Designing a minibinder against Treponema flagellar FliJ protein

Target sequence: MAKKFSFELQDVLDFRNFEKEQAEAELAKALAVETEIQDKLNNIAGQFIALKKTADTLTDFEDIAAANKHKIFLEYQKEELLKELAQAQLVTAQKREVLAEVMKKTTALEKLKEKQQAAYNEKLNKEENDFIDDLANARASNGMHFHQ

Starting binder sequence: MSVIEEIAEEARAEARELVEEFEAKTSDSGGDGSDDKIKRKFYKKLVARARKFFEKLAEVMLAEDEEEEE

Co-folded model of the target and the binder:
Amino acid sequence: MAKKFSFELQDVLDFRNFEKEQAEAELAKALAVETEIQDKLNNIAGQFIALKKTADTLTDFEDIAAANKHKIFLEYQKEELLKELAQAQLVTAQKREVLAEVMKKTTALEKLKEKQQAAYNEKLNKEENDFIDDLANARASNGMHFHQ
Amino acid sequence: MSVIEEIAEEARAEARELVEEFEAKTSDSGGDGSDDKIKRKFYKKLVARARKFFEKLAEVMLAEDEEEEE
């Protein structure tokens, strides 16, 4: 009957896998923030194009001045979003580093478990082979005697 | 995938390459006080890449507008 292998650090491995799932979720959130900011920059680009089209048709001084003020405001919003995107990318980098560290710990425990499993299996195979050899020796010794 | 989505994916890939370069440099330096100077340089590079992303996005949108006028 085969005996079951038990990994003494299984609870630690399970906790590390939970940490990995949490780190993956945090990375996904950081990437979603980057995408949101890129979408806002897309919107700003569209507003610049729309402003350019209307400003090219203006002839009144007050309308031209208002269009120029709007352009300056859009340029300010653009520059702030560029800085926000860079900051979000730094957060993503941090989350990737956390995930990489947890993955290293998880991988180390997985490799340890594999080594202990192999050692356990080798021990069982040796014990089984020794038992079979003992039976063969007992039968080979002038042991045609017994009938039971 | 749209041209705009392709530009966004390219920008993210370029930012990731910069992050990997930064991580290699901080790992070699041992993570002491020189990291602040490296971080500021890295941040400036990220902002410059974000500006290139915006310029490329605006260029594509302008080209699409001119096509619609035809």
């Amino acid at each position: 009957m085969a005996k079951k292998f038990s990994f003494e650090l299984q609870d630690v491995l399970d906790f590390r896998n939970f940490e990995k799932e949490q780190a993956e979720a945090e990375l996904a959130k950081a990437l979603a923030v980057e995408t949101e900011i890129q979408d806002k920059l897309n919107n700003i680009a569209g507003q610049f194009i729309a402003l350019k089209k209307t400003a090219d048709t203006l002839t009144d001084f007050e309308d031209i001045a208002a269009a120029n003020k709007h352009k300056i405001f859009l340029e300010y919003q653009k520059e702030e979003l560029l800085k926000e995107l860079a900051q979000a990318q730094l957060v993503t980098a941090q989350k990737r580093e956390v995930l990489a560290e947890v993955m290293k710990k998880t991988t180390a425990l997985e490799k340890l478990k594999e080594k202990q499993q192999a050692a356990y299996n080798e021990k069982l195979n040796k014990e089984e082979n020794d038992f079979i050899d003992d039976l063969a020796n007992a039968r080979a010794s002038n042991g045609m005697h017994f009938h039971q | 995938m749209s041209v705009i989505e392709e530009i966004a994916e390219e920008a993210r890939a370029e930012a990731r390459e910069l992050v990997e370069e930064f991580e290699a440099k901080t790992s070699d330096s041992g993570g002491d006080g020189s990291d602040d100077k490296i971080k500021r340089k890295f941040y400036k590079k990220l902002v410059a890449r974000a500006r290139k992303f915006f310029e490329k996005l605006a260029e594509v949108m302008l080209a699409e507008d001119e096509e619609e006028e035809e």

All structures and binding outcomes described here were predicted computationally, and none was measured.

1. The swap V19M was predicted to destabilize the complex with the target. In helix 1 of the binder, V19 had rested against target A93, and the longer methionine also reached target Q89 and L90. Elsewhere, binder E69 gained a salt bridge to target K53, but binder F42 lost contact with target L90 and binder F53 with target L41. Those losses may have outweighed the methionine's wider reach. The starting design remained the running best.

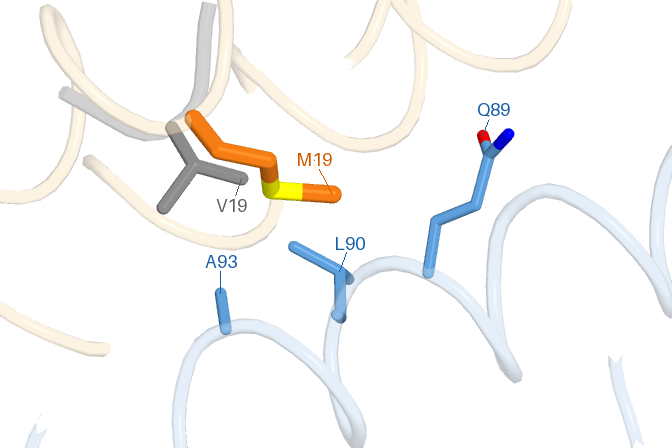
V19M beside target Q89, L90 and A93, with the old side chain in gray, the new one in orange and the target's residues in blue. These views use one predicted model apiece and draw its polar contacts as dashes; the text follows the consensus of the predictions, so the two can differ.

2. In the model, the R51I variant engaged the target far less strongly than the running best did. R51, in binder helix 2, had formed a salt bridge with target E79 while lying against target L82. Arginine suits such a spot because its long hydrocarbon stem can cover a leucine while its charged tip meets an acid. Isoleucine offers neither the charge nor the reach, which may explain why this variant could not be placed reliably on the target. R51 was retained.

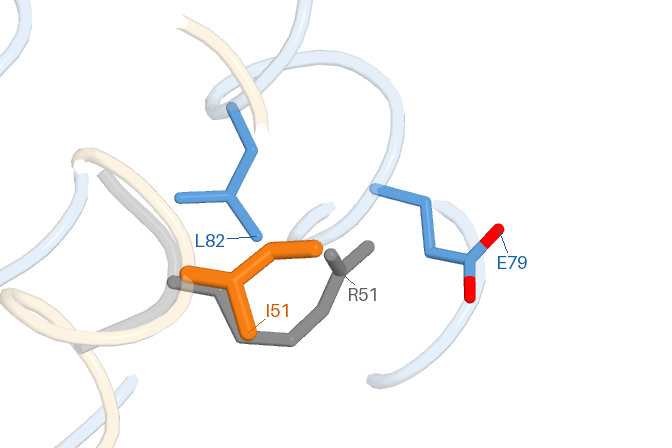
R51I with target E79 and L82.

3. The sequence containing F53I was predicted to bind the target much more loosely. The ring of F53, in binder helix 2, had lain against target Q38 and L41. With isoleucine there, no dependable binding arrangement emerged. Both side chains are hydrophobic, so the size or flat shape of the ring probably mattered, and F53 was kept.

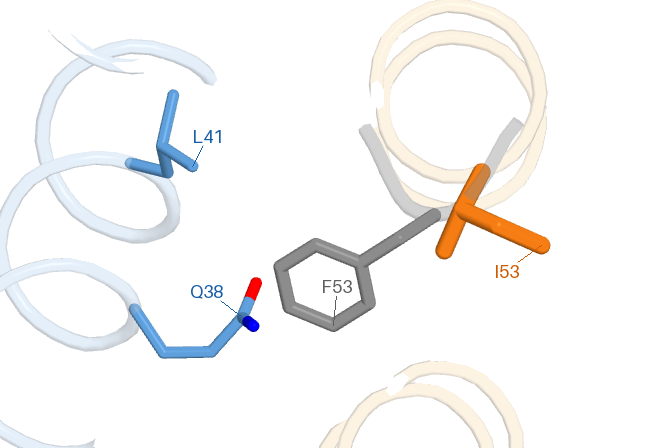
F53I with target Q38 and L41.

4. Together, R16Q and Y43H destabilized the modelled complex. In binder helix 1, R16 had leaned on target R96 despite their shared positive charge, whereas glutamine only grazed target A93 and R96. In helix 2, Y43 had covered target A86 and Q87, whereas histidine merely brushed those residues and target K83. Binder R12 gained contact with target L31 and a salt bridge to target E34, and binder E69 paired with target K53. Looser packing at the swapped sites may have outweighed these gains, but the two effects could not be separated. Both swaps were dropped.

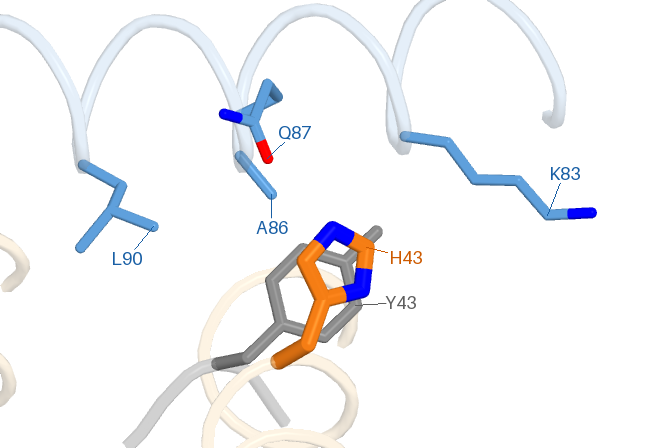
Y43H with target K83, A86, Q87 and L90.

5. The variant with A8V and L46A was predicted to engage the target less strongly than the running best did. A8, in binder helix 1, had made only glancing contact with target Q38, while L46, in helix 2, had nestled against target A86, Q89 and L90. The variant's position on the target was uncertain, so its new contacts could not be read. Trimming leucine to alanine plausibly left a gap in the hydrophobic contact, although the valine may also have contributed. Neither swap was kept.

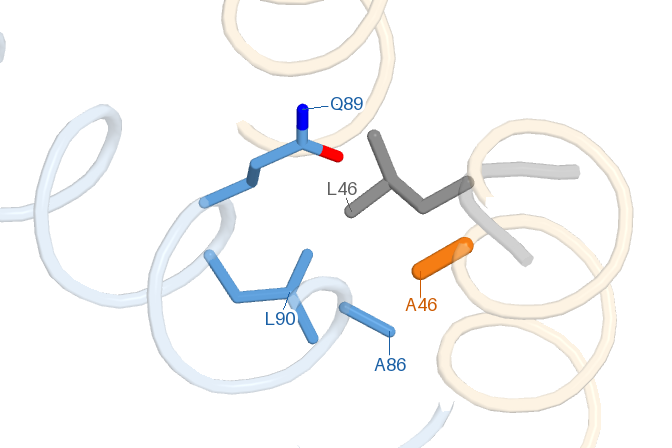
L46A with target A86, Q89 and L90.

6. The sequence containing S34T and D65E bound the target more tightly in the prediction. Binder position 34, in helix 2, had no lasting target contact as either serine or threonine. Near the far end of that helix, E65 kept the salt bridge that D65 had made with target K53, and elsewhere binder R12 gained one with target E34. Glutamate is longer than aspartate and generally more comfortable in a helix, so it may have presented the same charge more favorably. Since the swaps came together, neither could claim the gain alone. Both were carried into the new running best.

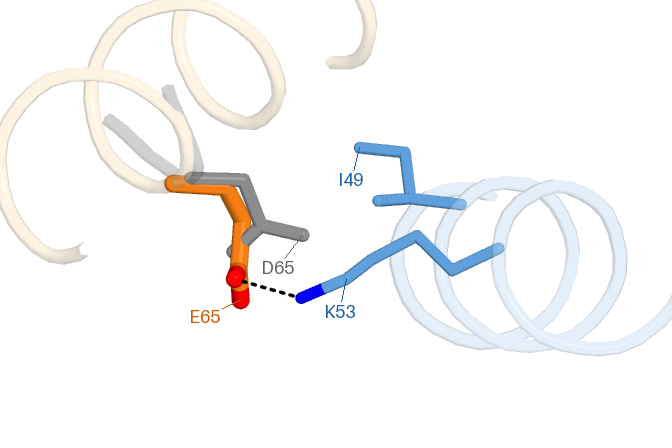
D65E with target I49 and K53.

7. The swap I4L left the predicted stability of the complex essentially unchanged. Near the start of binder helix 1, isoleucine and leucine each just skimmed target N42. Moving a branch on so peripheral a side chain apparently mattered little, and I4 stayed.

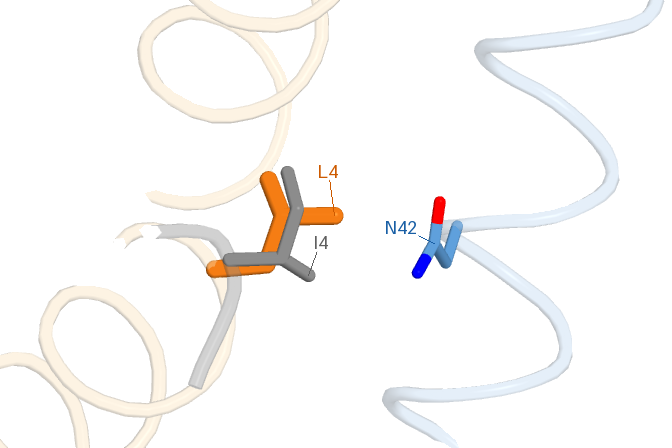
I4L with target N42.

8. The R16M variant was computed to engage the target less strongly than the running best did. Methionine in binder helix 1 kept the contact with target R96 and removed the close approach of two positive charges. That might have been expected to help, so the contacts did not explain the result. Glutamine at this position had also been part of a weaker design, which suggested that arginine contributed something beyond its target contact, perhaps support for the binder's own fold. R16 was retained.

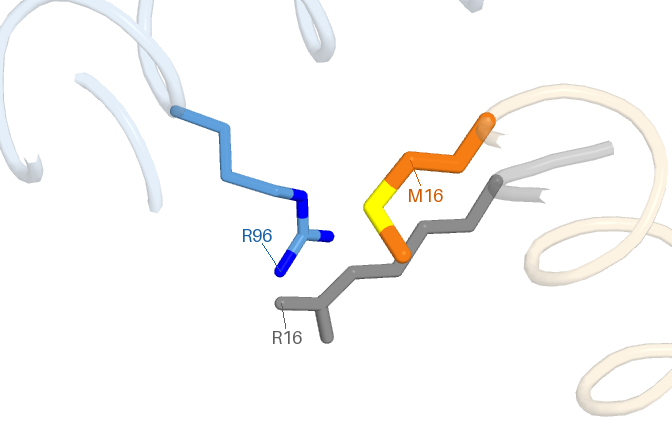
R16M with target R96.

9. The sequence containing Y43Q and A58I was predicted to bind the target more tightly. Both sites lay in binder helix 2. Glutamine gave up the tyrosine's broad contact with target A86 and Q87, keeping only a light touch on Q87. At position 58, alanine had scarcely reached target A45 and I49, whereas isoleucine sat firmly against both, and nearby binder M61 gained contact with target G46. Filling this hydrophobic space was a plausible source of the gain, but neither swap was tested alone. Both entered the running best.

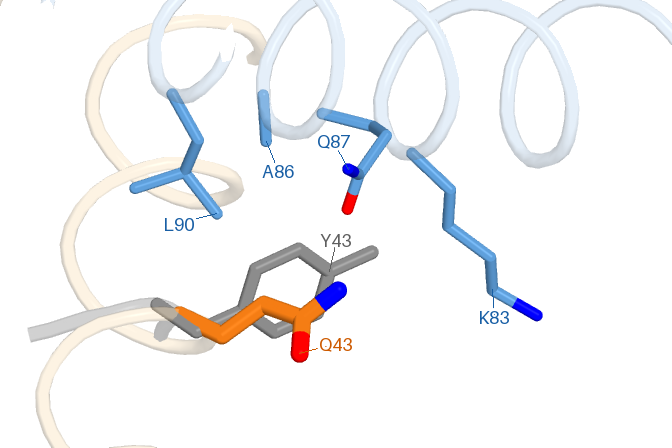
Y43Q with target K83, A86, Q87 and L90.

10. The swap A15K stabilized the predicted complex. Like the alanine before it, the lysine in binder helix 1 lay against target Q89, to which its long stem could offer more surface. Other contacts shifted as well: binder F22 met target L90, and binder V47 met target L82. Binder R12 lost its hydrogen bonds to target T35 and Q38, and binder R16 no longer sat close to the like charge of target R96. The benefit may therefore have come from a small resettling of the interface that improved hydrophobic contact. K15 was carried forward.

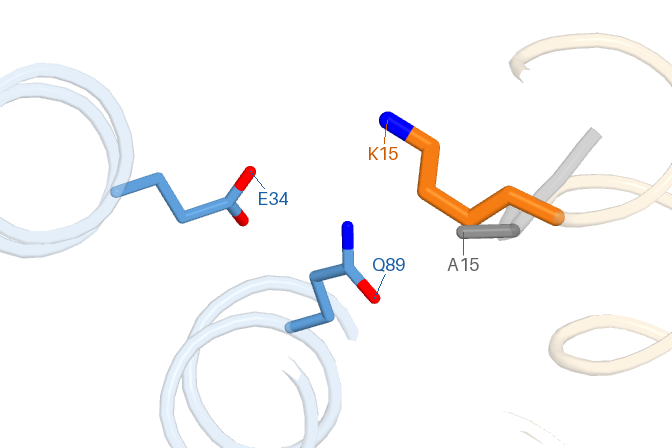
A15K with target E34 and Q89.

11. In the model, the variant with V19L and D28A engaged the target about as strongly as the running best did. Both sites were in binder helix 1. V19 by now only grazed target A93, and leucine added equally faint contacts with target Q89 and L90. Position 28 had no persistent target contact before or after. Binder E23 came against target A93, and binder Q43 formed a hydrogen bond to the backbone of target K83, without a net benefit. As with methionine earlier, a larger side chain at position 19 brought no evident advantage. Neither swap was adopted.

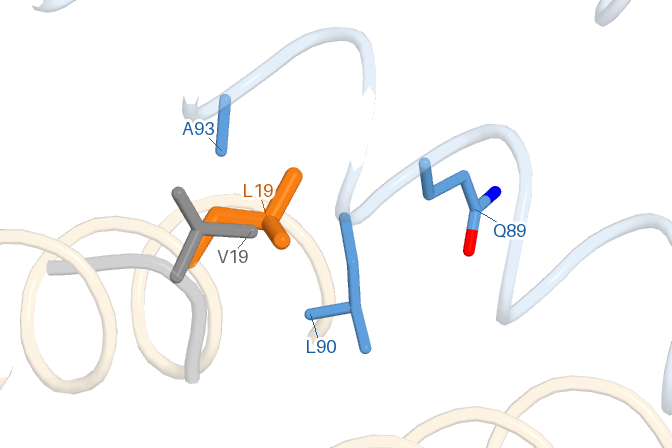
V19L with target Q89, L90 and A93.

12. The sequence containing A50V and F54V was expected to bind the target far more loosely. In binder helix 2, A50 had lightly touched target L82 and L85, while F54 had filled a broad site formed by target L41, I44, A45, F48 and K78. The model found no trustworthy placement for the variant. Valine is probably too small to replace the ring in that largely hydrophobic site, though added bulk at position 50 could also have interfered. Both swaps were discarded.

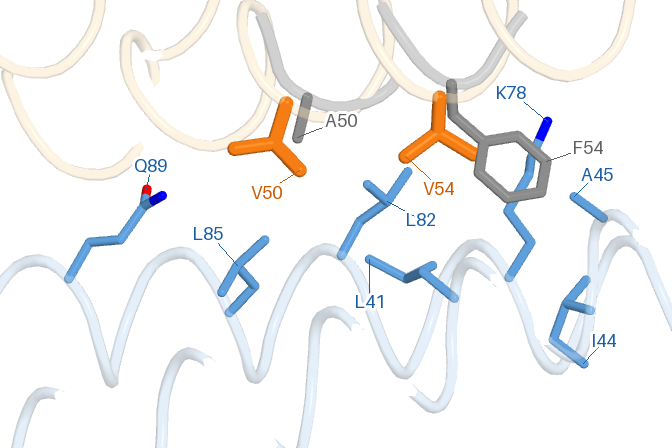
F54V and A50V with target L41, I44, A45, K78, L82, L85 and Q89.

13. The swap L57Y left the modelled complex about as stable as before. L57, in binder helix 2, had brushed target N42 and A45, and tyrosine made firmer contact with A45. Binder F22 and E23 also reached target A93, and binder Q43 hydrogen-bonded to the backbone of target K83. The position evidently had room for a ring, but the added contacts did not translate into a gain. L57 stayed.

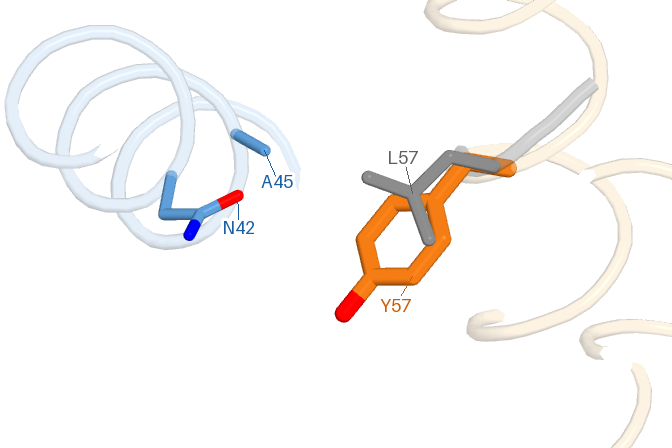
L57Y with target N42 and A45.

14. The variant with R51Y and F54V was predicted to engage the target much less strongly than the running best did. These helix 2 swaps removed the binder arginine that had paired with target E79 and covered L82, along with the ring that had sat among target L41, I44, A45, F48 and K78. No reliable bound structure resulted. Either loss could have been responsible, since replacing R51 had been very costly by itself and F54V had already appeared in another much weaker design. The running best was unchanged.

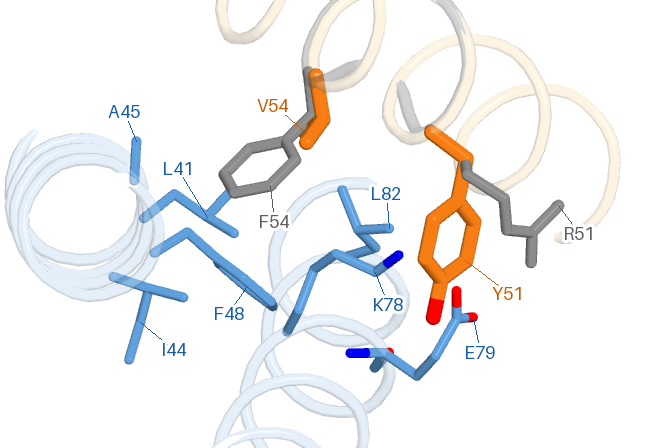
F54V and R51Y, with the variant superimposed on the earlier design's pose, beside target L41, I44, A45, F48, K78, E79 and L82.

15. The sequence containing K25E and E55D bound the target with roughly unchanged tightness in the prediction. Position 25, in binder helix 1, made no lasting target contact with either charge. In helix 2, E55 had only skimmed target K78, whereas aspartate formed a salt bridge with it. Binder F22 also gained contact with target A93 and Q94, and binder Q43 bonded to the backbone of target K83. An exposed salt bridge competes with water and may add little, which could account for the result. Neither swap was kept.

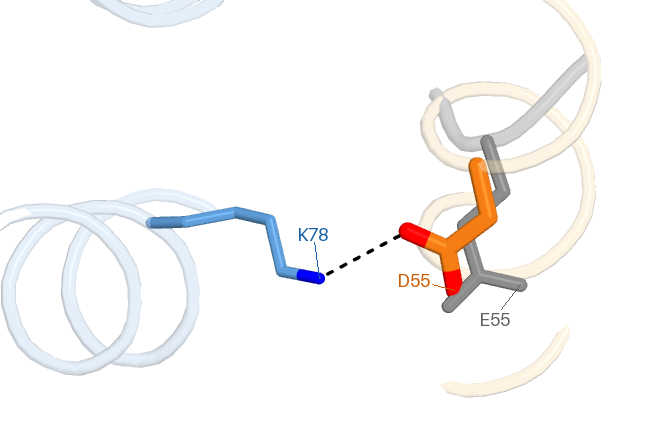
E55D with target K78.

16. Together, L57Y and E70Q made no appreciable difference to the predicted stability of the complex. In binder helix 2, tyrosine again exchanged the leucine's light contacts with target N42 and A45 for a firmer one with A45, and binder F22 and E23 again met target A93. Position 70, in the binder's terminal loop, stayed without a steady target partner. The result matched that of L57Y alone, suggesting that the terminal side chain's charge mattered little. Both swaps were left behind.

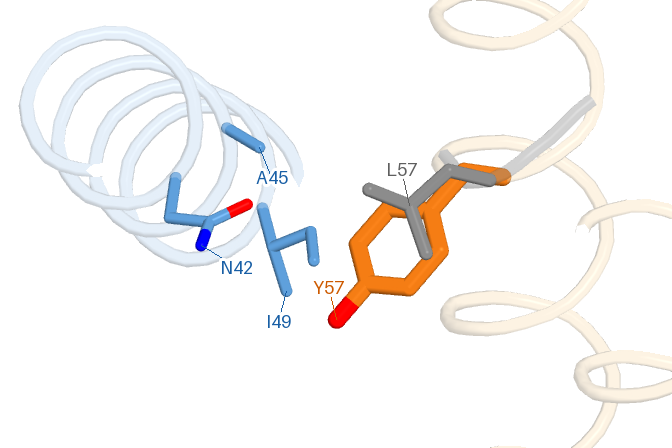
L57Y with target N42, A45 and I49.

17. The R12D variant was computed to engage the target far less strongly than the running best did. Neither the arginine nor the aspartate in binder helix 1 held a steady target contact, so direct contacts did not explain the loss. In earlier designs R12 had paired with target E34, and an acid here might have been repelled by that region. Aspartate might also have weakened the binder's helix. R12 was retained.

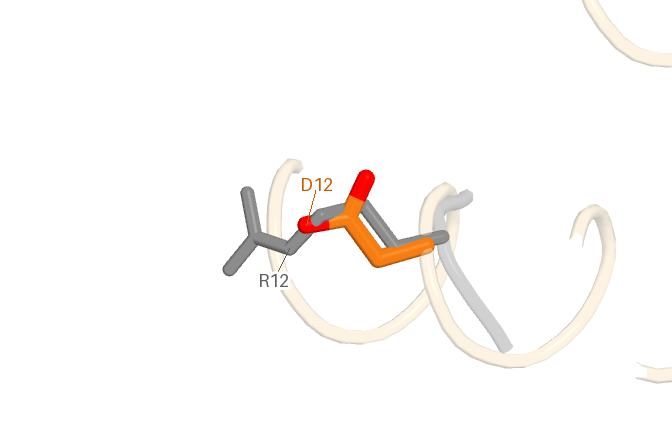
R12D, with no target residue near enough to be drawn.

The best design overall was variant 10, which carried A15K, S34T, Y43Q, A58I and D65E. It was predicted to bind far better than the starting design, and its interface was modelled with confidence.

Final binder sequence: MSVIEEIAEEARAEKRELVEEFEAKTSDSGGDGTDDKIKRKFQKKLVARARKFFEKLIEVMLAEEEEEEE

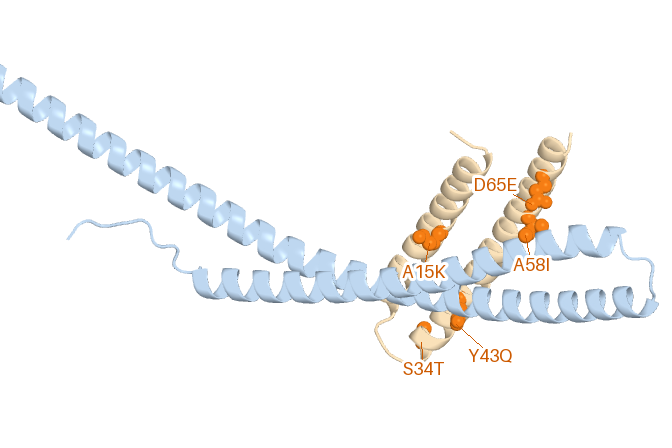
The whole final complex, with the target in pale blue, the binder in pale orange and the side chains that differ from the start as orange spheres.

For this target, the predictions favor a binder whose helix 2 lays hydrophobic side chains along the target's helices. They favor a large ring at binder position 54, where phenylalanine met target L41, I44, A45, F48 and K78, although this position was changed only in paired swaps. In the final model, binder L46 and V47 covered target A86 and L90, and L82 and K83, respectively. Binder I58, M61 and L62 gathered around target I49. Phenylalanine was also preferred over isoleucine at binder position 53, even though it was not among the final model's main contacts.

Around this core, the predictions favor complementary charges: arginine at binder position 51 for target E79 and L82, and an acid at position 65 for target K53. Binder position 43 accepted glutamine, which in the final model hydrogen-bonded to target Q87 and touched L90. In helix 1, lysine was favored over alanine at position 15, against target Q89, and binder F22 added hydrophobic cover for target L90.

The predictions argue against shrinking binder L46, F53 or F54, replacing R51 with an uncharged residue, or putting aspartate at position 12. They also favor keeping binder R16, despite its apparent charge conflict with target R96 in earlier designs. Extra contacts from binder positions 19, 55 and 57 brought no predicted gain, so a new contact alone is not enough reason to keep a swap.